# Nanobody design against a Caulobacter excisionase-family DNA binding domain protein

Target sequence: MTSKSDTPTSADRLAYRVREAAQVLAISRSRFYQLVAEGEIRVLKAGARTLVRHSELVAYLDRLEENAAAEHGMRPRRACRR

Starting nanobody (VHH), numbered sequentially: QVQLQESGGGLVQAGGSLRLSCAASGSISNIIFVGWYRQAPGKQRELVAAIDSGGDTYYANSVKGRFTISRDNAANTVYLQMNSLKPEDTAVYYCNVVRVLRSGDNEAYWGQGTQVTVSS

Predicted starting complex, target first:
């Protein structure tokens, strides 16, 4: 048995509620709402519910990684990274 | 060009109450949630209360039990009832509305803010 069917992961999951999305990102609900209001994370309306796609959370984390990489390449950290 | 306008701020003694209002100048469709934020000098803006389209609410721990967010859909207005005010509640309070566009993107609206000052 090599399937992950017994313990679903975030990779199997398509969407999250706000509280779940905040937990997955390891941030507070308050911080999550703030990121949405600032345009950093996009959310969906499904009837009365607010949902967040898994792909949006991944994209947010990718942007964080890209920003960190750009900082290492920018300046008077002597441009030497080793 | 929808604009949000807060009102109801002012100077109040500790233990007093204020009711903030946030009114939109026009119709905003597909609202996901409305929130009240506050920012004190030298501090980061923080969410104090939010209400989603289904009526589910969020309150920061610092205001829970003292503040109540509510909506009047007929009047296109959101309120923040603030009771048992403390000097620590002194800040500029901002109304925020987030909606979903047909493209799937979110759009956020912010008011200009209303000053709340709580004297000891």
């Amino acid at each position: 048995m090599t399937s992950k069917s017994d313990t679903p992961t975030s990779a199997d999951r398509l969407a999250y509620r706000v509280r779940e999305a905040a937990q997955v990102l390891a941030i507070s609900r308050s911080r999550f709402y703030q990121l949405v209001a600032e345009g950093e994370i996009r959310v969906l309306k499904a009837g009365a519910r607010t949902l967040v796609r898994h792909s949006e959370l991944v994209a947010y984390l990718d942007r964080l990684e890209e920003n960190a990489a750009a900082e290492h390449g920018m300046r008077p950290r002597r441009a030497c990274r080793r | 060009q929808v604009q949000l306008q807060e009102s109801g701020g002012g100077l109040v003694q500790a233990g007093g109450s204020l009711r903030l209002s946030c009114a939109a100048s026009g119709s905003i469709s597909n609202i996901i949630f409305v929130g009240w934020y506050r920012q004190a000098p030298g501090k980061q803006r923080e969410l104090v209360a939010a209400i989603d389209s289904g009526g589910d609410t969020y309150y920061a721990n610092s205001v829970k039990g003292r503040f109540t967010i509510s909506r009047d859909n007929a009047a296109n207005t959101v309120y923040l009832q603030m009771n048992s005010l403390k000097p620590e509640d002194t800040a500029v309070y901002y109304c925020n509305v987030v909606r979903v566009l047909r493209s799937g993107d979110n759009e956020a609206y912010w008011g200009q803010g209303t000053q709340v000052t709580v004297s000891s």

All structures and outcomes here are computed predictions, with no experiment behind them.

## I32Y

With I32Y in CDR1, computed binding goes down sharply. Ile32 packs against the target's Val43 and Thr50, whereas tyrosine rests on Lys45, and binder Ser53 loses its hydrogen bond to the target's Ala48 backbone. The ring is probably too large for this spot. The starting design remains the parent, the best so far, on which the next mutation is made.

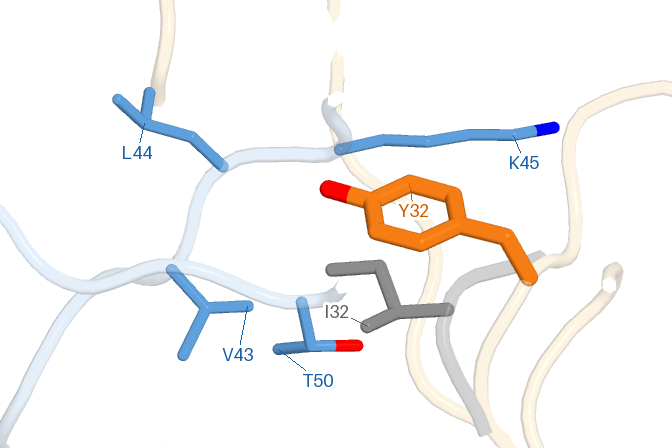
I32Y near target Val43, Leu44, Lys45 and Thr50, with the old side chain gray, the new one orange and target residues blue. Only one of the repeated predictions is pictured each time, with dashes for its possible hydrogen bonds; some don't hold up in repeat predictions, and the text doesn't count them.

## N30Y

N30Y, also in CDR1, ranks lower than the parent. Asparagine and tyrosine both only graze the target's Lys45, and binder Ser53 gains a hydrogen bond to that lysine. These contacts do not explain the decline.

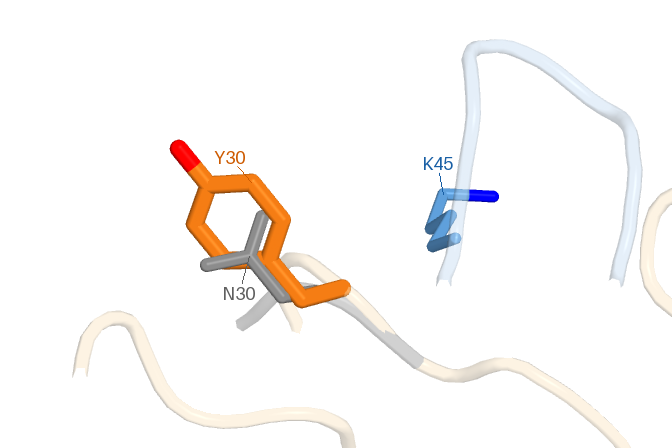
N30Y beside target Lys45.

## Y58R

The CDR2 mutation Y58R is predicted to be severely damaging. Tyr58 lies against the target's Arg29, Ser30 and Tyr33, but the arginine design cannot be placed reliably. Losing the ring and bringing a positive charge near Arg29 may both contribute.

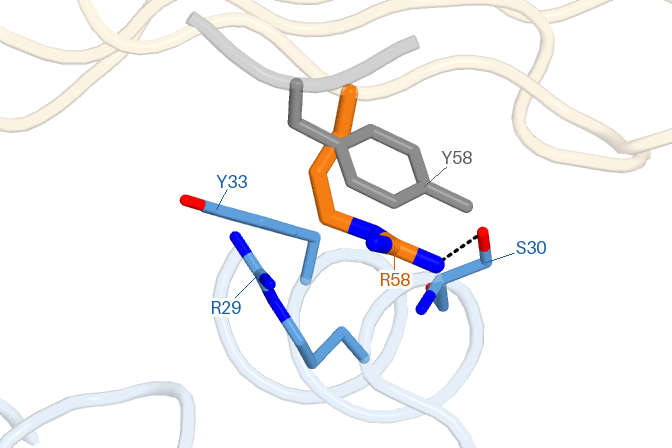
Y58R with target Arg29, Ser30 and Tyr33.

## T57E and N106V

Pairing T57E in CDR2 with N106V in CDR3 decreases predicted affinity steeply. Residue 57 hardly reaches the target's Arg29 in either form. Asn106 packs on target Arg42 and Val43 and hydrogen-bonds to the Val43 backbone, while valine lacks a polar side chain and contacts target Val36 instead. The lost bond is a plausible cause, though this design cannot separate the mutations.

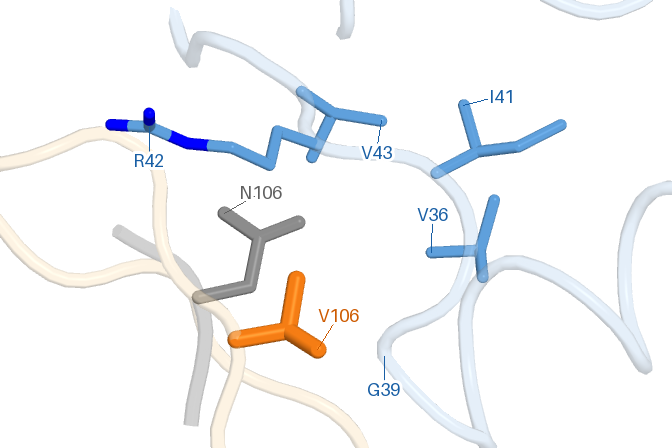
N106V among target Val36, Gly39, Ile41, Arg42 and Val43.

## N96E

Computed binding goes down with N96E in CDR3. Both side chains merely brush the target's Ala37, so the effect may be indirect. Despite new contacts from CDR1 and CDR2, binder Asn106 loses its packing on target Arg42 and its bond to the Val43 backbone.

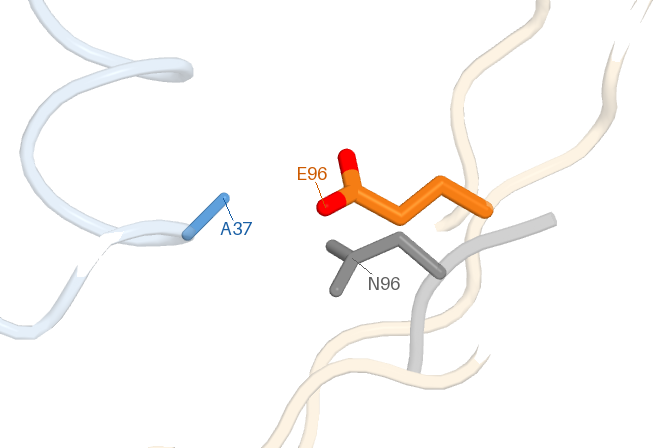
N96E near target Ala37.

## D52E

D52E in CDR2 increases predicted affinity. Asp52 makes only glancing contact with the target's Ala48 and Thr50. Glutamate, one methylene longer, packs on and hydrogen-bonds to target Tyr33, and binder Asp56 gains salt bridges to target Arg19 and Arg29. The extra reach seems to settle CDR2 against the target, and this design becomes the parent.

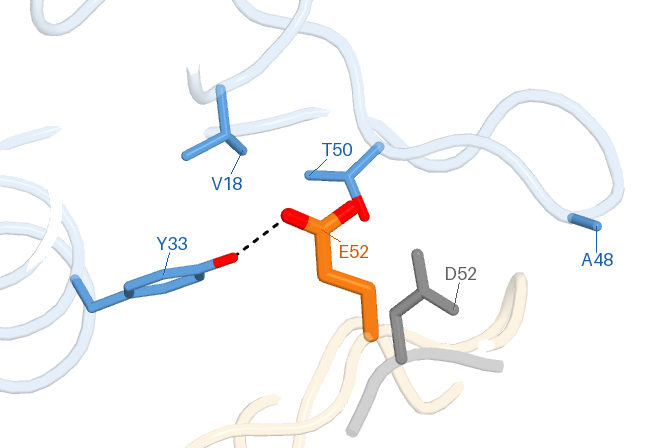
D52E with target Val18, Tyr33, Ala48 and Thr50.

## E52F and Y58W

Together, E52F and Y58W rank far lower, and the prediction finds no dependable binding mode. Both replaced residues contact the target's Tyr33. Removing the Glu52 hydrogen bond while adding bulk at both positions may disrupt this patch, but their separate effects are unresolved here.

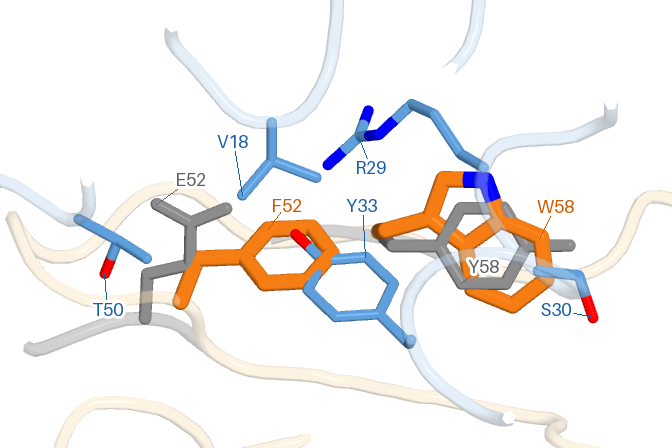
E52F and Y58W overlaid on the parent's pose, with target Val18, Arg29, Ser30, Tyr33 and Thr50.

## I32V and A108I

I32V in CDR1 combined with A108I in CDR3 is predicted to be advantageous. The smaller Val32 still packs on the target's Val43, adds Lys45, and hydrogen-bonds to Thr50 through its own backbone. Ile108 covers target Ala37 as alanine did, with more hydrophobic surface, while binder Val98 shifts from Ala37 to target Val36. Either mutation could account for the gain, and both are carried forward.

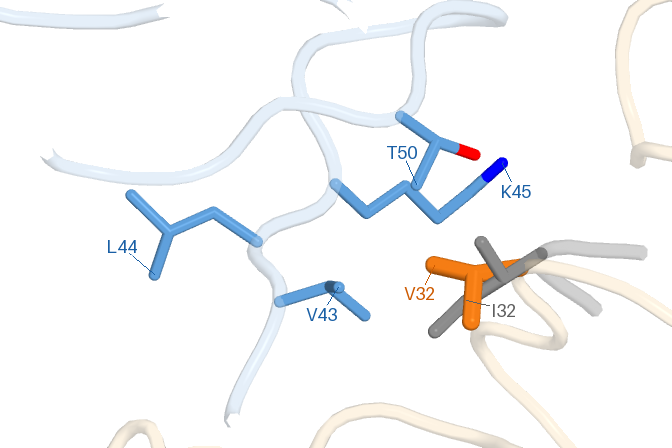
I32V beside target Val43, Leu44, Lys45 and Thr50.

## F33I

With F33I in CDR1, computed binding goes up. The binder's phenylalanine contacts target Tyr33 and Val36, and isoleucine keeps Tyr33 while trading Val36 for Thr50. Nearby, binder Val32 moves from target Val43 onto Thr50, and binder Asn30 meets target Lys45. A smaller branched side chain may let the loop sit more snugly. Ile33 joins the parent.

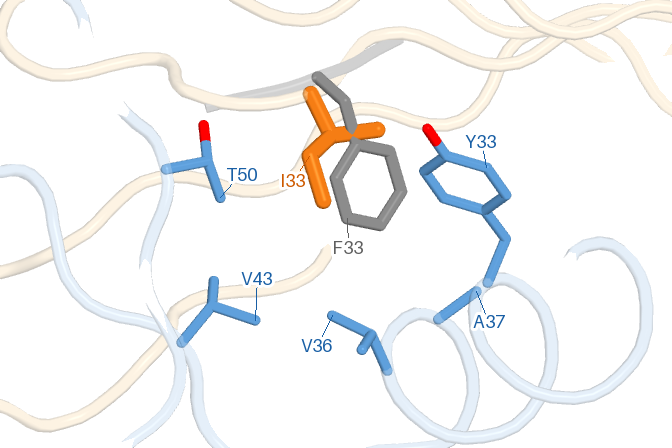
F33I among target Tyr33, Val36, Ala37, Val43 and Thr50.

## N106V

On its own, N106V decreases predicted affinity drastically and leaves the binder's position uncertain. The parent's Asn106 packs on target Arg42 and bonds to the Val43 backbone. Valine is similar in size, which points to the missing amide as the likely cause.

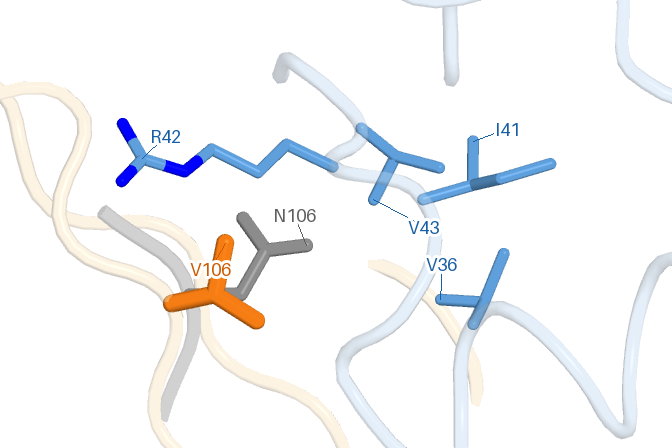
N106V overlaid on the parent's pose, with target Val36, Ile41, Arg42 and Val43.

## N106F

N106F ranks far below the parent and yields no trustworthy complex. Phenylalanine offers more surface for packing against the target's Arg42, but its side chain cannot hydrogen-bond to the Val43 backbone.

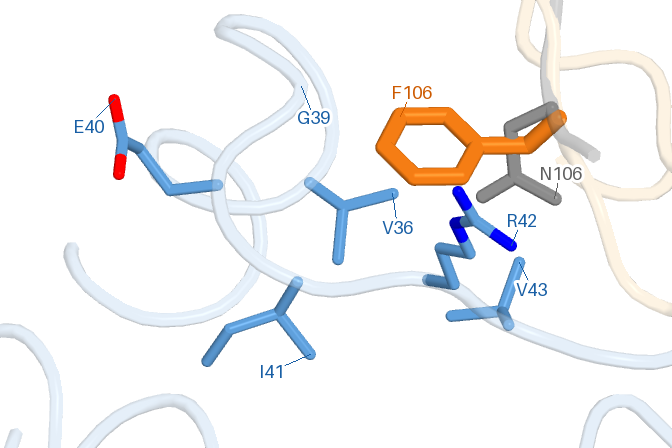
N106F overlaid on the parent's pose, with target Val36, Gly39, Glu40, Ile41, Arg42 and Val43.

## N106W

N106W is predicted to be damaging, though less so than valine or phenylalanine. Tryptophan spreads over the target's Gly39, Ile41 and Arg42 without the bond to Val43. The wider packing may partly compensate, but every replacement tried suggests that this site favors asparagine's hydrogen bond.

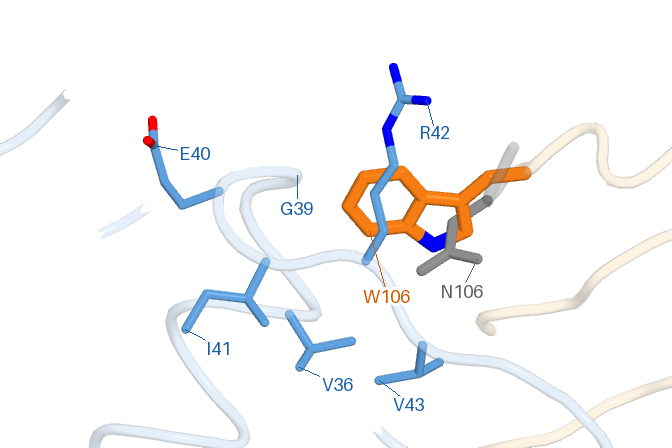
N106W with target Val36, Gly39, Glu40, Ile41, Arg42 and Val43.

## Y58H

Y58H is predicted to be tolerated, ranking about level with the parent. Histidine preserves the packing on target Arg29, Ser30 and Tyr33 and adds hydrogen bonds to the side chain and backbone of Ser30. A modest aromatic ring appears sufficient, and the new bonds bring no evident net gain. Tyr58 stays.

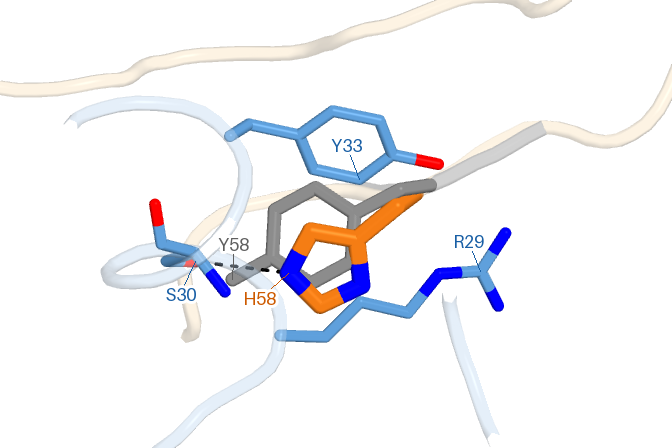
Y58H against target Arg29, Ser30 and Tyr33.

## N30G

N30G leaves computed binding essentially unchanged. The binder's Asn30 packs on target Lys45, which glycine scarcely reaches, so that contact seems to contribute little. The parent keeps asparagine.

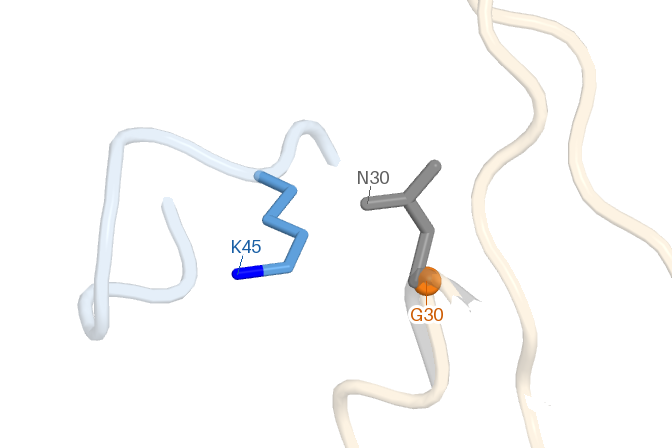
N30G beside target Lys45.

## Y58G and V100I

Predicted affinity decreases when Y58G is combined with V100I in CDR3. Glycine gives up most of the contact with target Arg29, Ser30 and Tyr33. Ile100 retains valine's packing on target Val43 and Leu44 and extends to Lys45, but binder Val32 loses its hold on target Thr50. The missing ring is a likely cause, although neither mutation is tested alone.

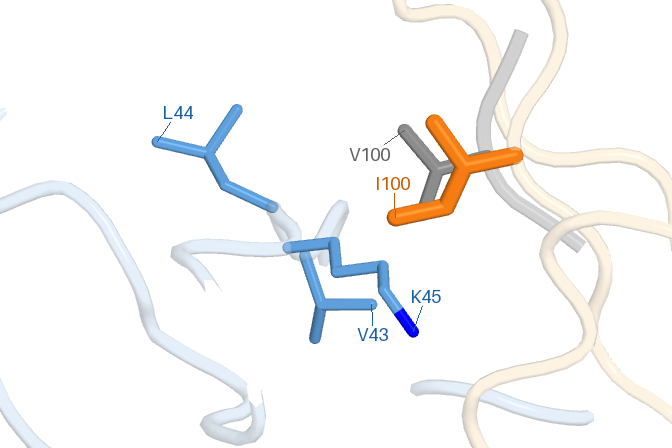
V100I with target Val43, Leu44 and Lys45.

## S53G

The S53G design ranks about the same as the parent, which is retained. By now this CDR2 serine only skims the target's Lys45, Ala48 and Thr50, and glycine stays in light contact with the latter two. There seems to be little to lose.

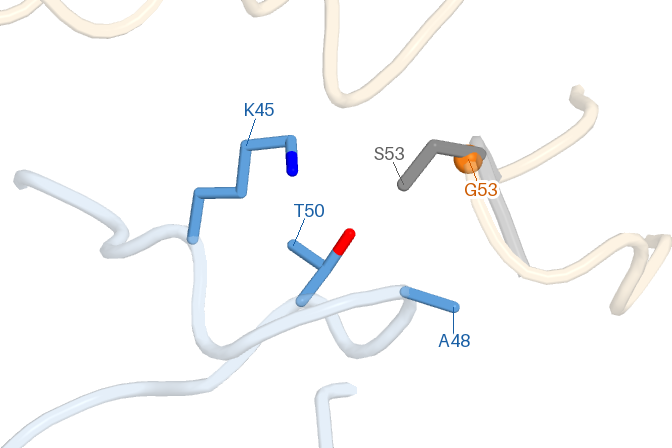
S53G near target Lys45, Ala48 and Thr50.

## E52F

With E52F alone, computed binding goes down. Glu52 packs on the target's Val18 and hydrogen-bonds to Tyr33, while phenylalanine contacts both without the bond. Binder Ile33 also loses its packing on target Tyr33 and Thr50, and binder Val32 its backbone bond to Thr50, suggesting that the ring displaces CDR1. Glutamate is kept.

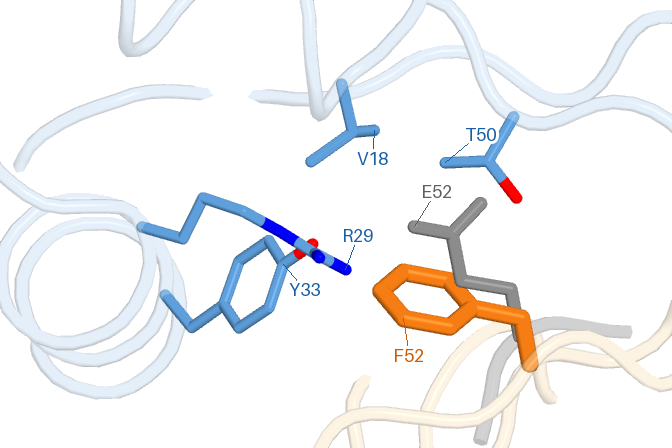
E52F among target Val18, Arg29, Tyr33 and Thr50.

## Final design

The best design carries I32V, F33I, D52E and A108I. It ranks far higher than the starting nanobody, and its interface is predicted with confidence.

Sequence: QVQLQESGGGLVQAGGSLRLSCAASGSISNIVIVGWYRQAPGKQRELVAAIESGGDTYYANSVKGRFTISRDNAANTVYLQMNSLKPEDTAVYYCNVVRVLRSGDNEIYWGQGTQVTVSS

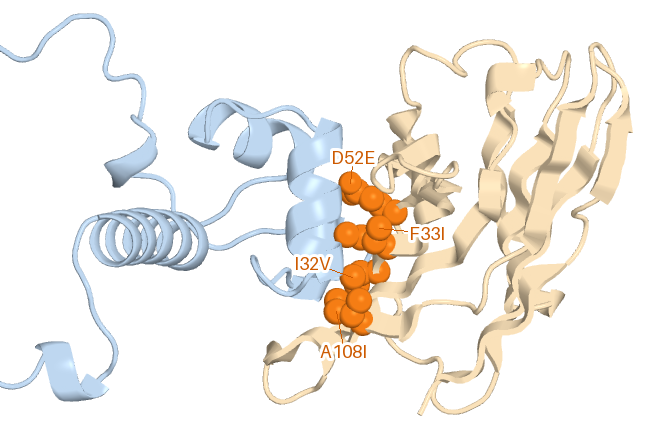
The final complex, with the target pale blue, the binder pale orange and side chains that differ from the start as orange spheres.

## What the predictions favor

The target's Tyr33 is central, surrounded by binder Ile33, Tyr37, Leu47, Ala50, Glu52 and Tyr58. The predictions favor glutamate at 52, long and polar enough to bond to that tyrosine, and a tyrosine or histidine ring at 58. Binder Asp56 complements target Arg19 and Arg29.

In CDR1, compact branched side chains at 32 and 33 suit the surface around target Thr50. In CDR3, Asn106 bonds to the target's Val43 backbone and Asp105 pairs with Arg42, while hydrophobic Val98, Val100 and Ile108, with framework Trp110, cover target Val36, Ala37, Val43 and Leu44.

The predictions disfavor tyrosine at binder positions 30 and 32, phenylalanine at 33 and 52, arginine at 58, glutamate at 96 and hydrophobic replacements at 106. Positions 30 and 53 each accept glycine, so their side chains appear to carry little of the interface.